Side-chain replacements in a minibinder against a Planctomycetota HEPN domain protein

The starting design was a 70-residue helical minibinder, modelled with its second helix lying across a HEPN domain-containing protein from Planctomycetota and its first helix alongside.

Target: MPPWTSQDFLVIAAQRMHAADVLFQYGLYLDAAYIVGYAVECSLKALIMEHTAVEKRSQQLARITRGATMHRPETLVGILHGELGVQLPEKIVERFRRQSFAWSVDLRYETGRGDKNATEALFETARMIYEFVSQQLSGGSS

Starting design: SLFGSFLEIAENADDYSHEDLVEAIRGQYYFFQAMKSYGKLTEEDIKEYEEIFKKLKEAAEKKKKEEEAQ

Computed backbone of the complex, before any changes:
Amino acid sequence: MPPWTSQDFLVIAAQRMHAADVLFQYGLYLDAAYIVGYAVECSLKALIMEHTAVEKRSQQLARITRGATMHRPETLVGILHGELGVQLPEKIVERFRRQSFAWSVDLRYETGRGDKNATEALFETARMIYEFVSQQLSGGSS
Amino acid sequence: SLFGSFLEIAENADDYSHEDLVEAIRGQYYFFQAMKSYGKLTEEDIKEYEEIFKKLKEAAEKKKKEEEAQ
Repeated sequence: MPPWTSQDFLVIAAQRMHAADVLFQYGLYLDAAYIVGYAVECSLKALIMEHTAVEKRSQQLARITRGATMHRPETLVGILHGELGVQLPEKIVERFRRQSFAWSVDLRYETGRGDKNATEALFETARMIYEFVSQQLSGGSS
Repeated sequence: SLFGSFLEIAENADDYSHEDLVEAIRGQYYFFQAMKSYGKLTEEDIKEYEEIFKKLKEAAEKKKKEEEAQ
């Protein structure tokens, strides 16, 4: 259902986290890690849309959904910080140093079951981002 | 690596349009600035940024010429 609003992206993020959790419970850690990366992507896109001026939202939506680099969390953080003046909490930023590889589309080409502990770390990071963004969107309601 | 996502783009530049490579350069710059503002850059991170930035710039120029030649 295009066009997607900030709330639509947040709903999608929640759906991806749920799917990833199901995969994790079945020991499919690599698949879970791959899917939870999309939860991070959608959470950050929700925040981008929330901070985009109403008159620019159609263009911004097209950009972040069509751009070949827009599935990468680092690109999305760059838009938030460099274009929208939105900074993530330091605790979330520190996770990028430890886990930026894990959010790459490179995971789609990996074989095997994956690593449980590494995947749990990705889930923790994804949850921190989702909860921060969810609070920001909810805090805007009266 | 902190900039590994951008290195992957540079190493697979043939899969990207000129416009996408320009977005990658811009994205890397803004992400670099974000990490700098948080105080999270090491000397190694800065060297990696500069190396990857050079690769992306060269790839974008090459792709621009290829698209203009069509």

In the middle of the interface, binder Phe31 rested against target Glu74, Val77 and Phe96. On one side, binder Asp20 and Glu23 met target Ala68, Met70 and Arg63. On the other, binder Tyr38, Lys40 and Asp45 met the stretch from target Gln87 to Arg97. All structures and outcomes here come from computation, and none from experiment. Each variant was built on, and compared with, the best design so far, called the working design.

R26T+F31N came out far behind in the prediction. The model could not place this variant reliably, so only the old contacts offer clues. Binder Arg26 had formed a salt bridge with target Glu83, though close to the like-charged Arg63. Threonine cannot keep that bridge, and a small, polar asparagine probably replaces Phe31 poorly against target Val77 and Phe96.

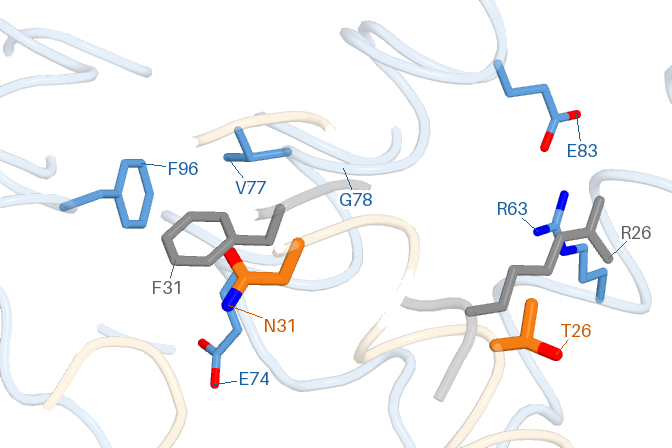
F31N and R26T near target Arg63, Glu74, Val77, Glu83 and Phe96, with old side chains gray, new ones orange and target residues blue. In every panel, a dashed line is a polar contact in that particular model; the discussion ignores those that don't recur across predictions.

With L2Q+D20N+K40L, predicted binding was much weaker and the placement uncertain. Binder Leu2 had leaned on target Arg97, Asp20 had hydrogen-bonded to the backbone of target Ala68, and Lys40 had paired with target Glu90 and Glu94. Leaving those acids without a positive partner was one plausible cost.

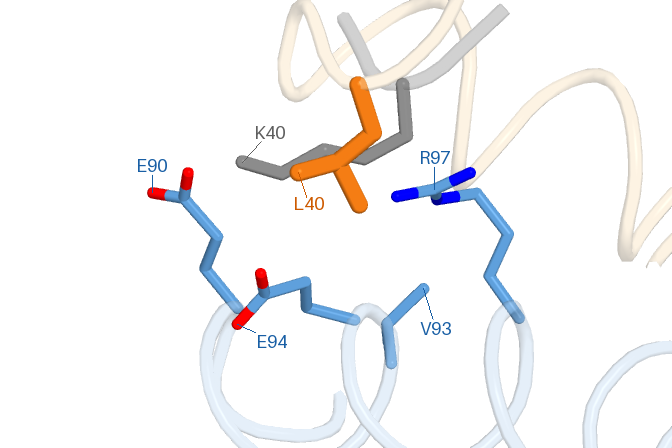
K40L beside target Glu90, Val93, Glu94 and Arg97.

F6I+Y38R was computed to be strongly unfavorable, with no dependable binding mode. Binder Phe6 had lain against target Glu74, while Tyr38 had covered target Gln87 and Val93 and hydrogen-bonded to the Leu88 backbone. Both flat rings went at once, so the loss could not be assigned to either.

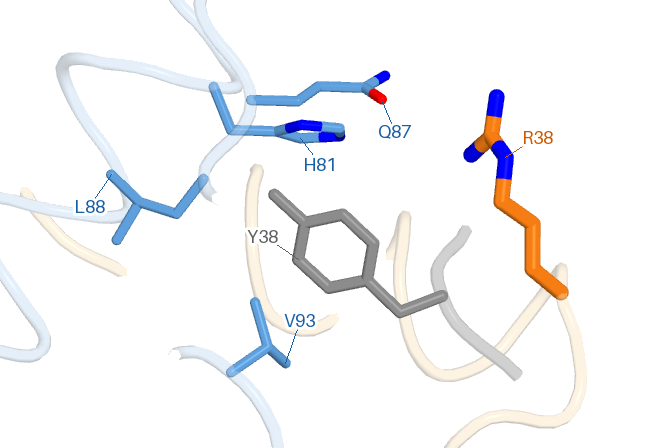
Y38R laid onto the earlier pose, with target His81, Gln87, Leu88 and Val93.

F31Y+Y38D+K40D was predicted to bind far more weakly, and its position was unresolved. It added a hydroxyl to the central ring and put two acids near target Glu90 and Glu94, where binder Lys40 had supplied a positive charge. Repulsion seems a likely contributor.

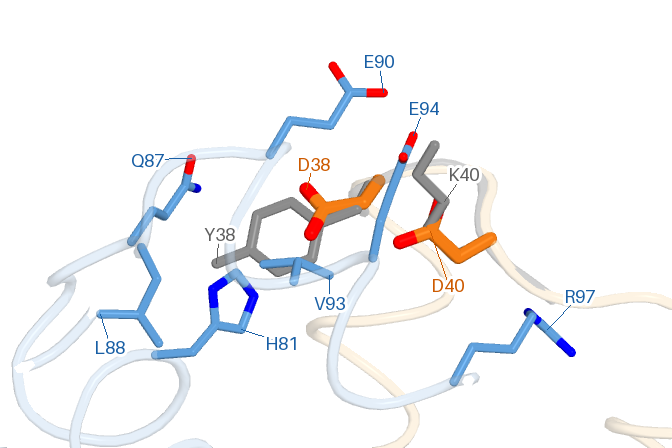
Y38D and K40D laid onto the earlier pose, with target Leu88, Glu90, Val93 and Glu94.

For L2W+D20Y, the prediction fell far behind and gave no trustworthy arrangement. Large rings replaced the binder's leucine at target Arg97 and its short aspartate at target Ala68. They may have crowded these sites, and tyrosine probably could not reproduce the backbone hydrogen bond.

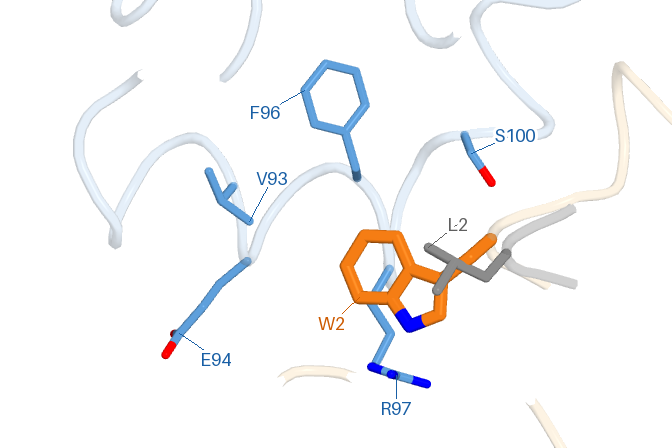
L2W laid onto the earlier pose, with target Glu94, Phe96 and Arg97.

L2R+E23Y+A34G was also computed to be very unfavorable, without a reliable fit. It brought a positive charge toward target Arg97, removed the salt bridge between binder Glu23 and target Arg63, and deleted the methyl group touching target His81. Glycine can also loosen a helix.

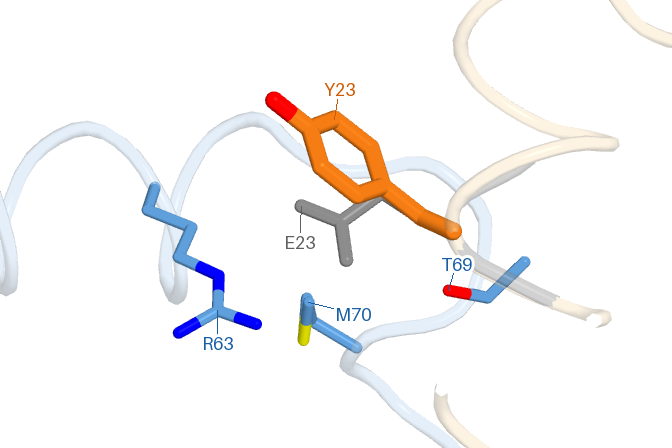
E23Y laid onto the earlier pose, with target Arg63, Thr69 and Met70.

Predicted binding was much weaker for I9V+E23M, which the model could not dock with confidence. Valine shortened the side chain that had touched target Thr69 and Arg72. Methionine might preserve the contact of binder Glu23 with target Met70, but it has no charge to offer Arg63.

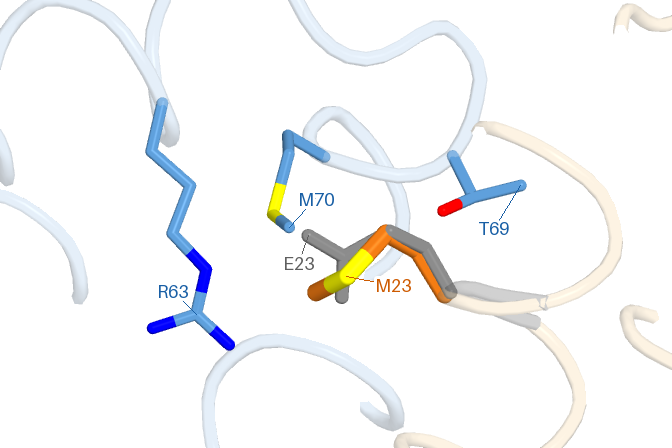
E23M beside target Arg63, Thr69 and Met70.

D20E+E23D+Y38S came out far behind in the prediction, again with an uncertain placement. The acid swaps kept their charges but changed their reach toward target Ala68 and Arg63. Serine, meanwhile, is probably too short to cover target Val93 or reach the Leu88 backbone as tyrosine had.

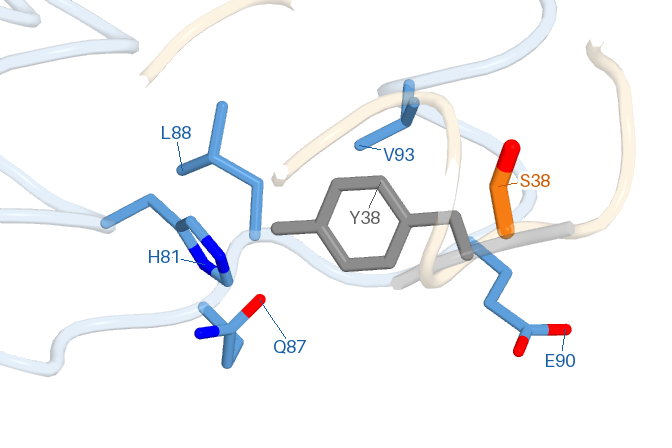
Y38S beside target His81, Gln87, Leu88 and Val93.

E8K+D20E was predicted to bind more weakly. Binder Lys8 touched target Asp106, relieving a like-charge pairing, but gave up the salt bridge with target Arg72. Binder Glu20 still touched target Ala68 without the backbone hydrogen bond, suggesting that aspartate's length mattered. Binder Tyr16 also lost its hydrogen bond to Arg72, while Leu2 gained contact with target Phe96.

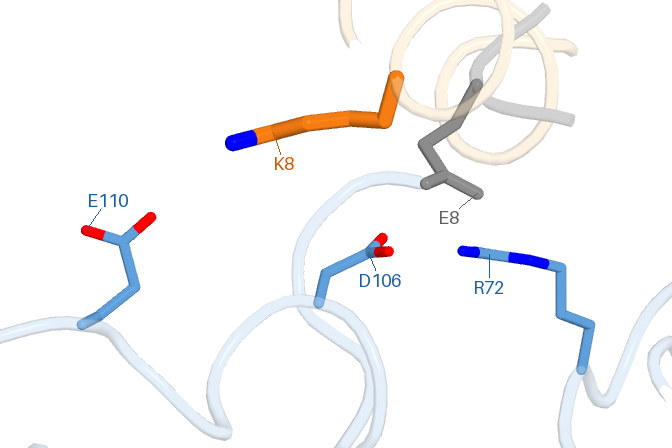
E8K with target Arg72, Asp106 and Glu110.

F6V+F31Y was computed to be strongly unfavorable and yielded no convincing complex. Valine offers target Glu74 less surface than binder Phe6 did, and the tyrosine hydroxyl may fit poorly near target Val77 and Phe96. Either could have been responsible.

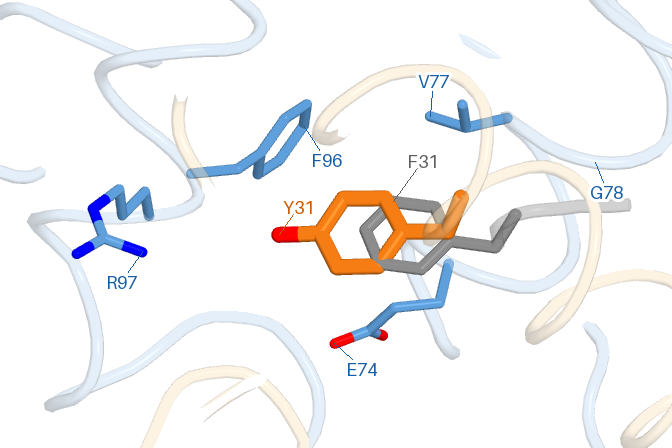
F31Y among target Glu74, Val77 and Phe96.

With F6Y+K40D, predicted binding was far weaker and the binder's position doubtful. The ring facing target Glu74 gained only a hydroxyl, whereas the charge facing target Glu90 and Glu94 was reversed. The reversal is the more obvious suspect, though it was not tested alone.

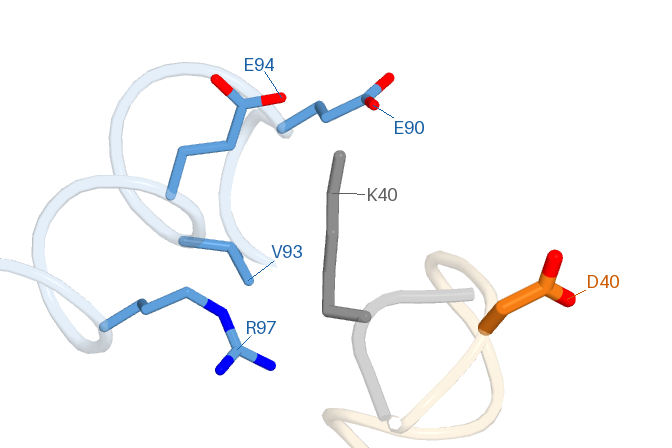
K40D laid onto the earlier pose, with target Glu90, Glu94 and Arg97.

L2Y+E23W fell far behind in the prediction, with no settled binding mode. It added bulk near target Arg97 and replaced the acidic partner of target Arg63 with a neutral ring. Every variant that changed binder Glu23 had fared badly, always alongside other replacements.

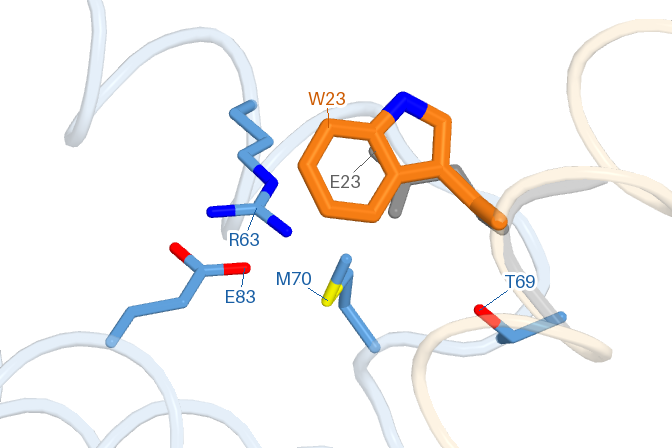
E23W laid onto the earlier pose, with target Arg63, Thr69 and Met70.

A34L+D45W+E50K was predicted to bind much more tightly and became the working design. Binder Ala34 had touched only target His81, but leucine also reached Val77, Leu88 and Val93, apparently filling a hydrophobic hollow. Binder Trp45 lay against target Arg97 in place of the salt bridge, and position 50 had no steady contact before or after. Nearby, binder Met35 moved from target Val93 to Phe96, and Ser37 lost its hydrogen bond to target His81.

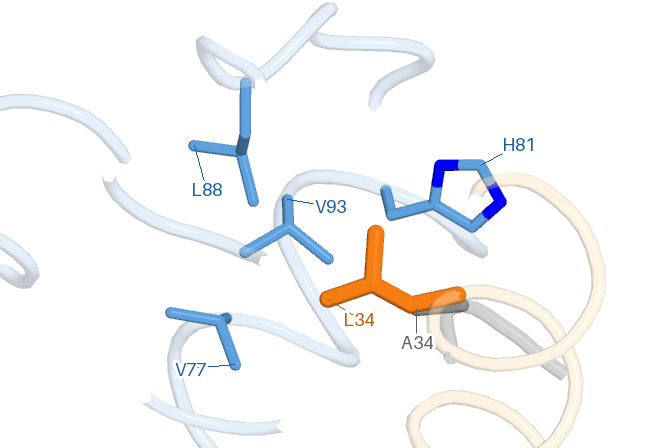
A34L among target Val77, His81, Leu88 and Val93.

W45D+E61A came out ahead in the prediction and was carried forward. Binder Asp45 recovered its salt bridge with target Arg97, while position 61 stayed clear of the target. Binder Met35 regained target Val93 as Leu34 left it, and Ser37 and Tyr38 hydrogen-bonded to target His81 and the Leu88 backbone. Since the gain survived without tryptophan, Leu34 was the likeliest source of the previous advance, although Lys50 was never separated from it.

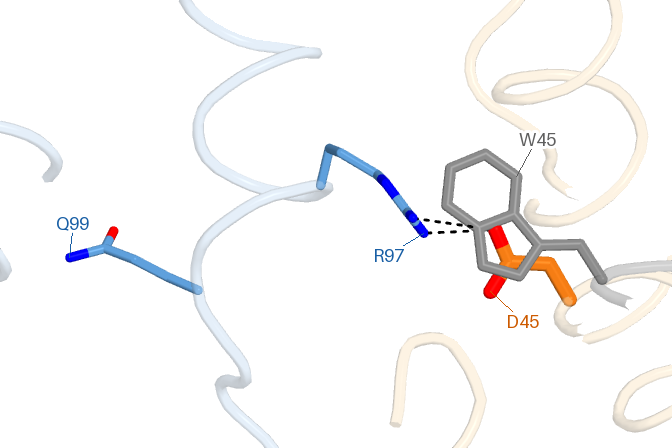
W45D beside target Arg97 and Gln99.

A24N+S37N was computed to be very unfavorable, and no reliable complex emerged. Binder Ala24 had only grazed target Thr69, and Ser37 had hydrogen-bonded to target His81. Asparagine is larger than both and less suited to a helix, so crowding or a less stable second helix may have contributed.

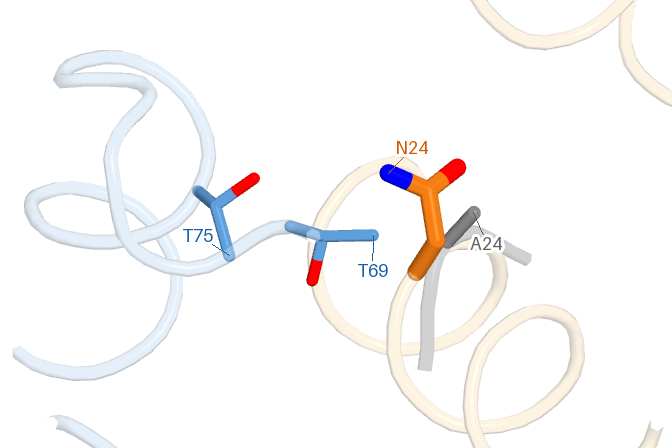
A24N laid onto the earlier pose, with target Thr69 and Thr75.

For S5N+D20E, predicted binding was much weaker, and the binder shifted on the target. Binder Ser5 had hydrogen-bonded to target Arg72 and touched Ala102, whereas Asn5 merely brushed target Leu30 and Asp31. Binder Glu20 held no steady contact, and the hydrogen bonds from Tyr16 to target Arg72 and from Ser37 to target His81 disappeared.

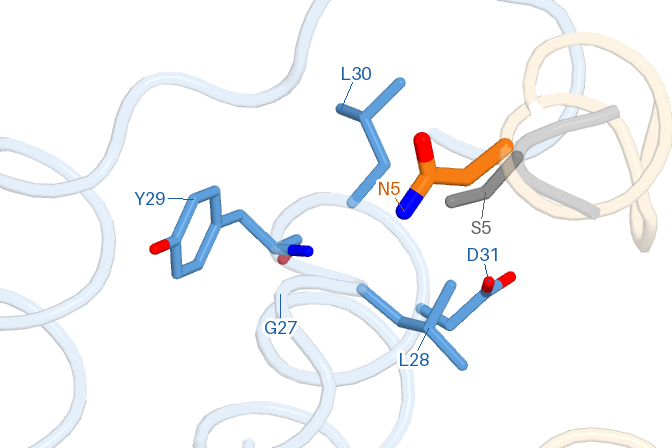
S5N with the old binder laid onto the new pose, near target Tyr29, Leu30 and Asp31.

F6W+Y30N was computed to be favorable and became the working design. Binder Trp6 kept the contact with target Glu74 using a broader ring. Binder Tyr30 had lain over target Gly78, Gly82 and Glu83, while the smaller Asn30 touched Gly78 and hydrogen-bonded to Glu83. Binder Ser5 moved a hydrogen bond from target Arg72 to Glu74, Tyr16 lost its bond to Arg72, and Met35 traded target Phe96 for Arg97. The contacts did not reveal which replacement mattered more.

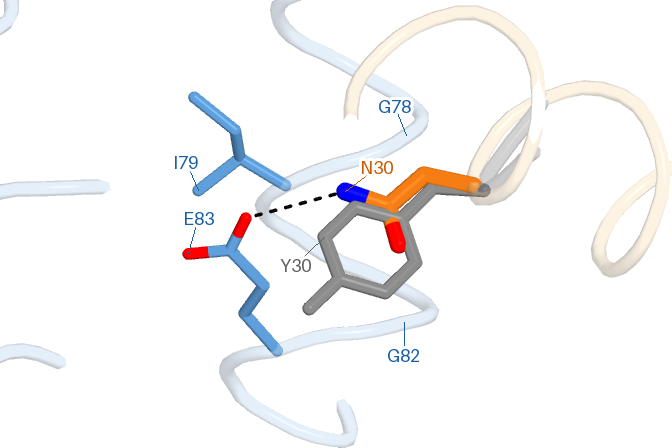
Y30N beside target Gly78, Ile79, Gly82 and Glu83.

That variant was the best overall. It carried F6W+Y30N+A34L+E50K+E61A, had a confidently modelled interface, and was predicted to bind much more tightly than the starting design.

Final design: SLFGSWLEIAENADDYSHEDLVEAIRGQYNFFQLMKSYGKLTEEDIKEYKEIFKKLKEAAAKKKKEEEAQ

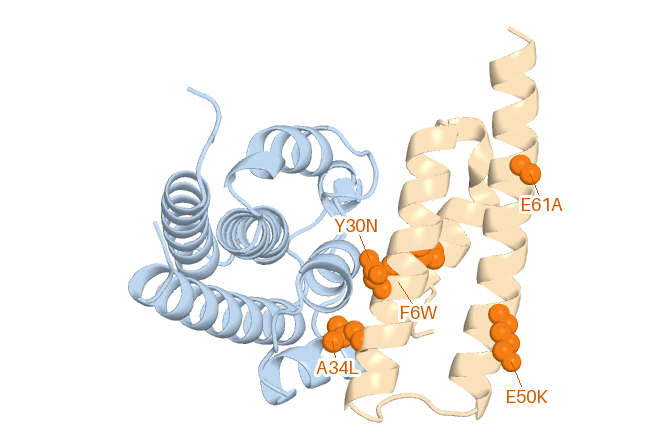
The whole final complex, with the target pale blue, the binder pale orange and side chains that differ from the start as orange spheres.

For this target, the predictions favor a hydrophobic center, with binder Phe31 against target Val77 and Phe96, Leu34 against Val77, His81 and Leu88, and Met35 and Tyr38 over Val93. Around it they favor matched charges: binder Glu23 for target Arg63, Lys40 for Glu90 and Glu94, and Asp45 for Arg97. They also favor short hydrogen-bonding side chains, with binder Asp20 at the target's Ala68 backbone and Ser5 near Arg72 and Glu74, and they favor Trp6 at Glu74 together with Asn30 at Glu83.

The predictions argue against polar groups at binder position 31, losing the ring at 38, lengthening Asp20, and removing or reversing the charges at 23 and 40. Because every variant combined replacements, these preferences remain inferences about the individual positions.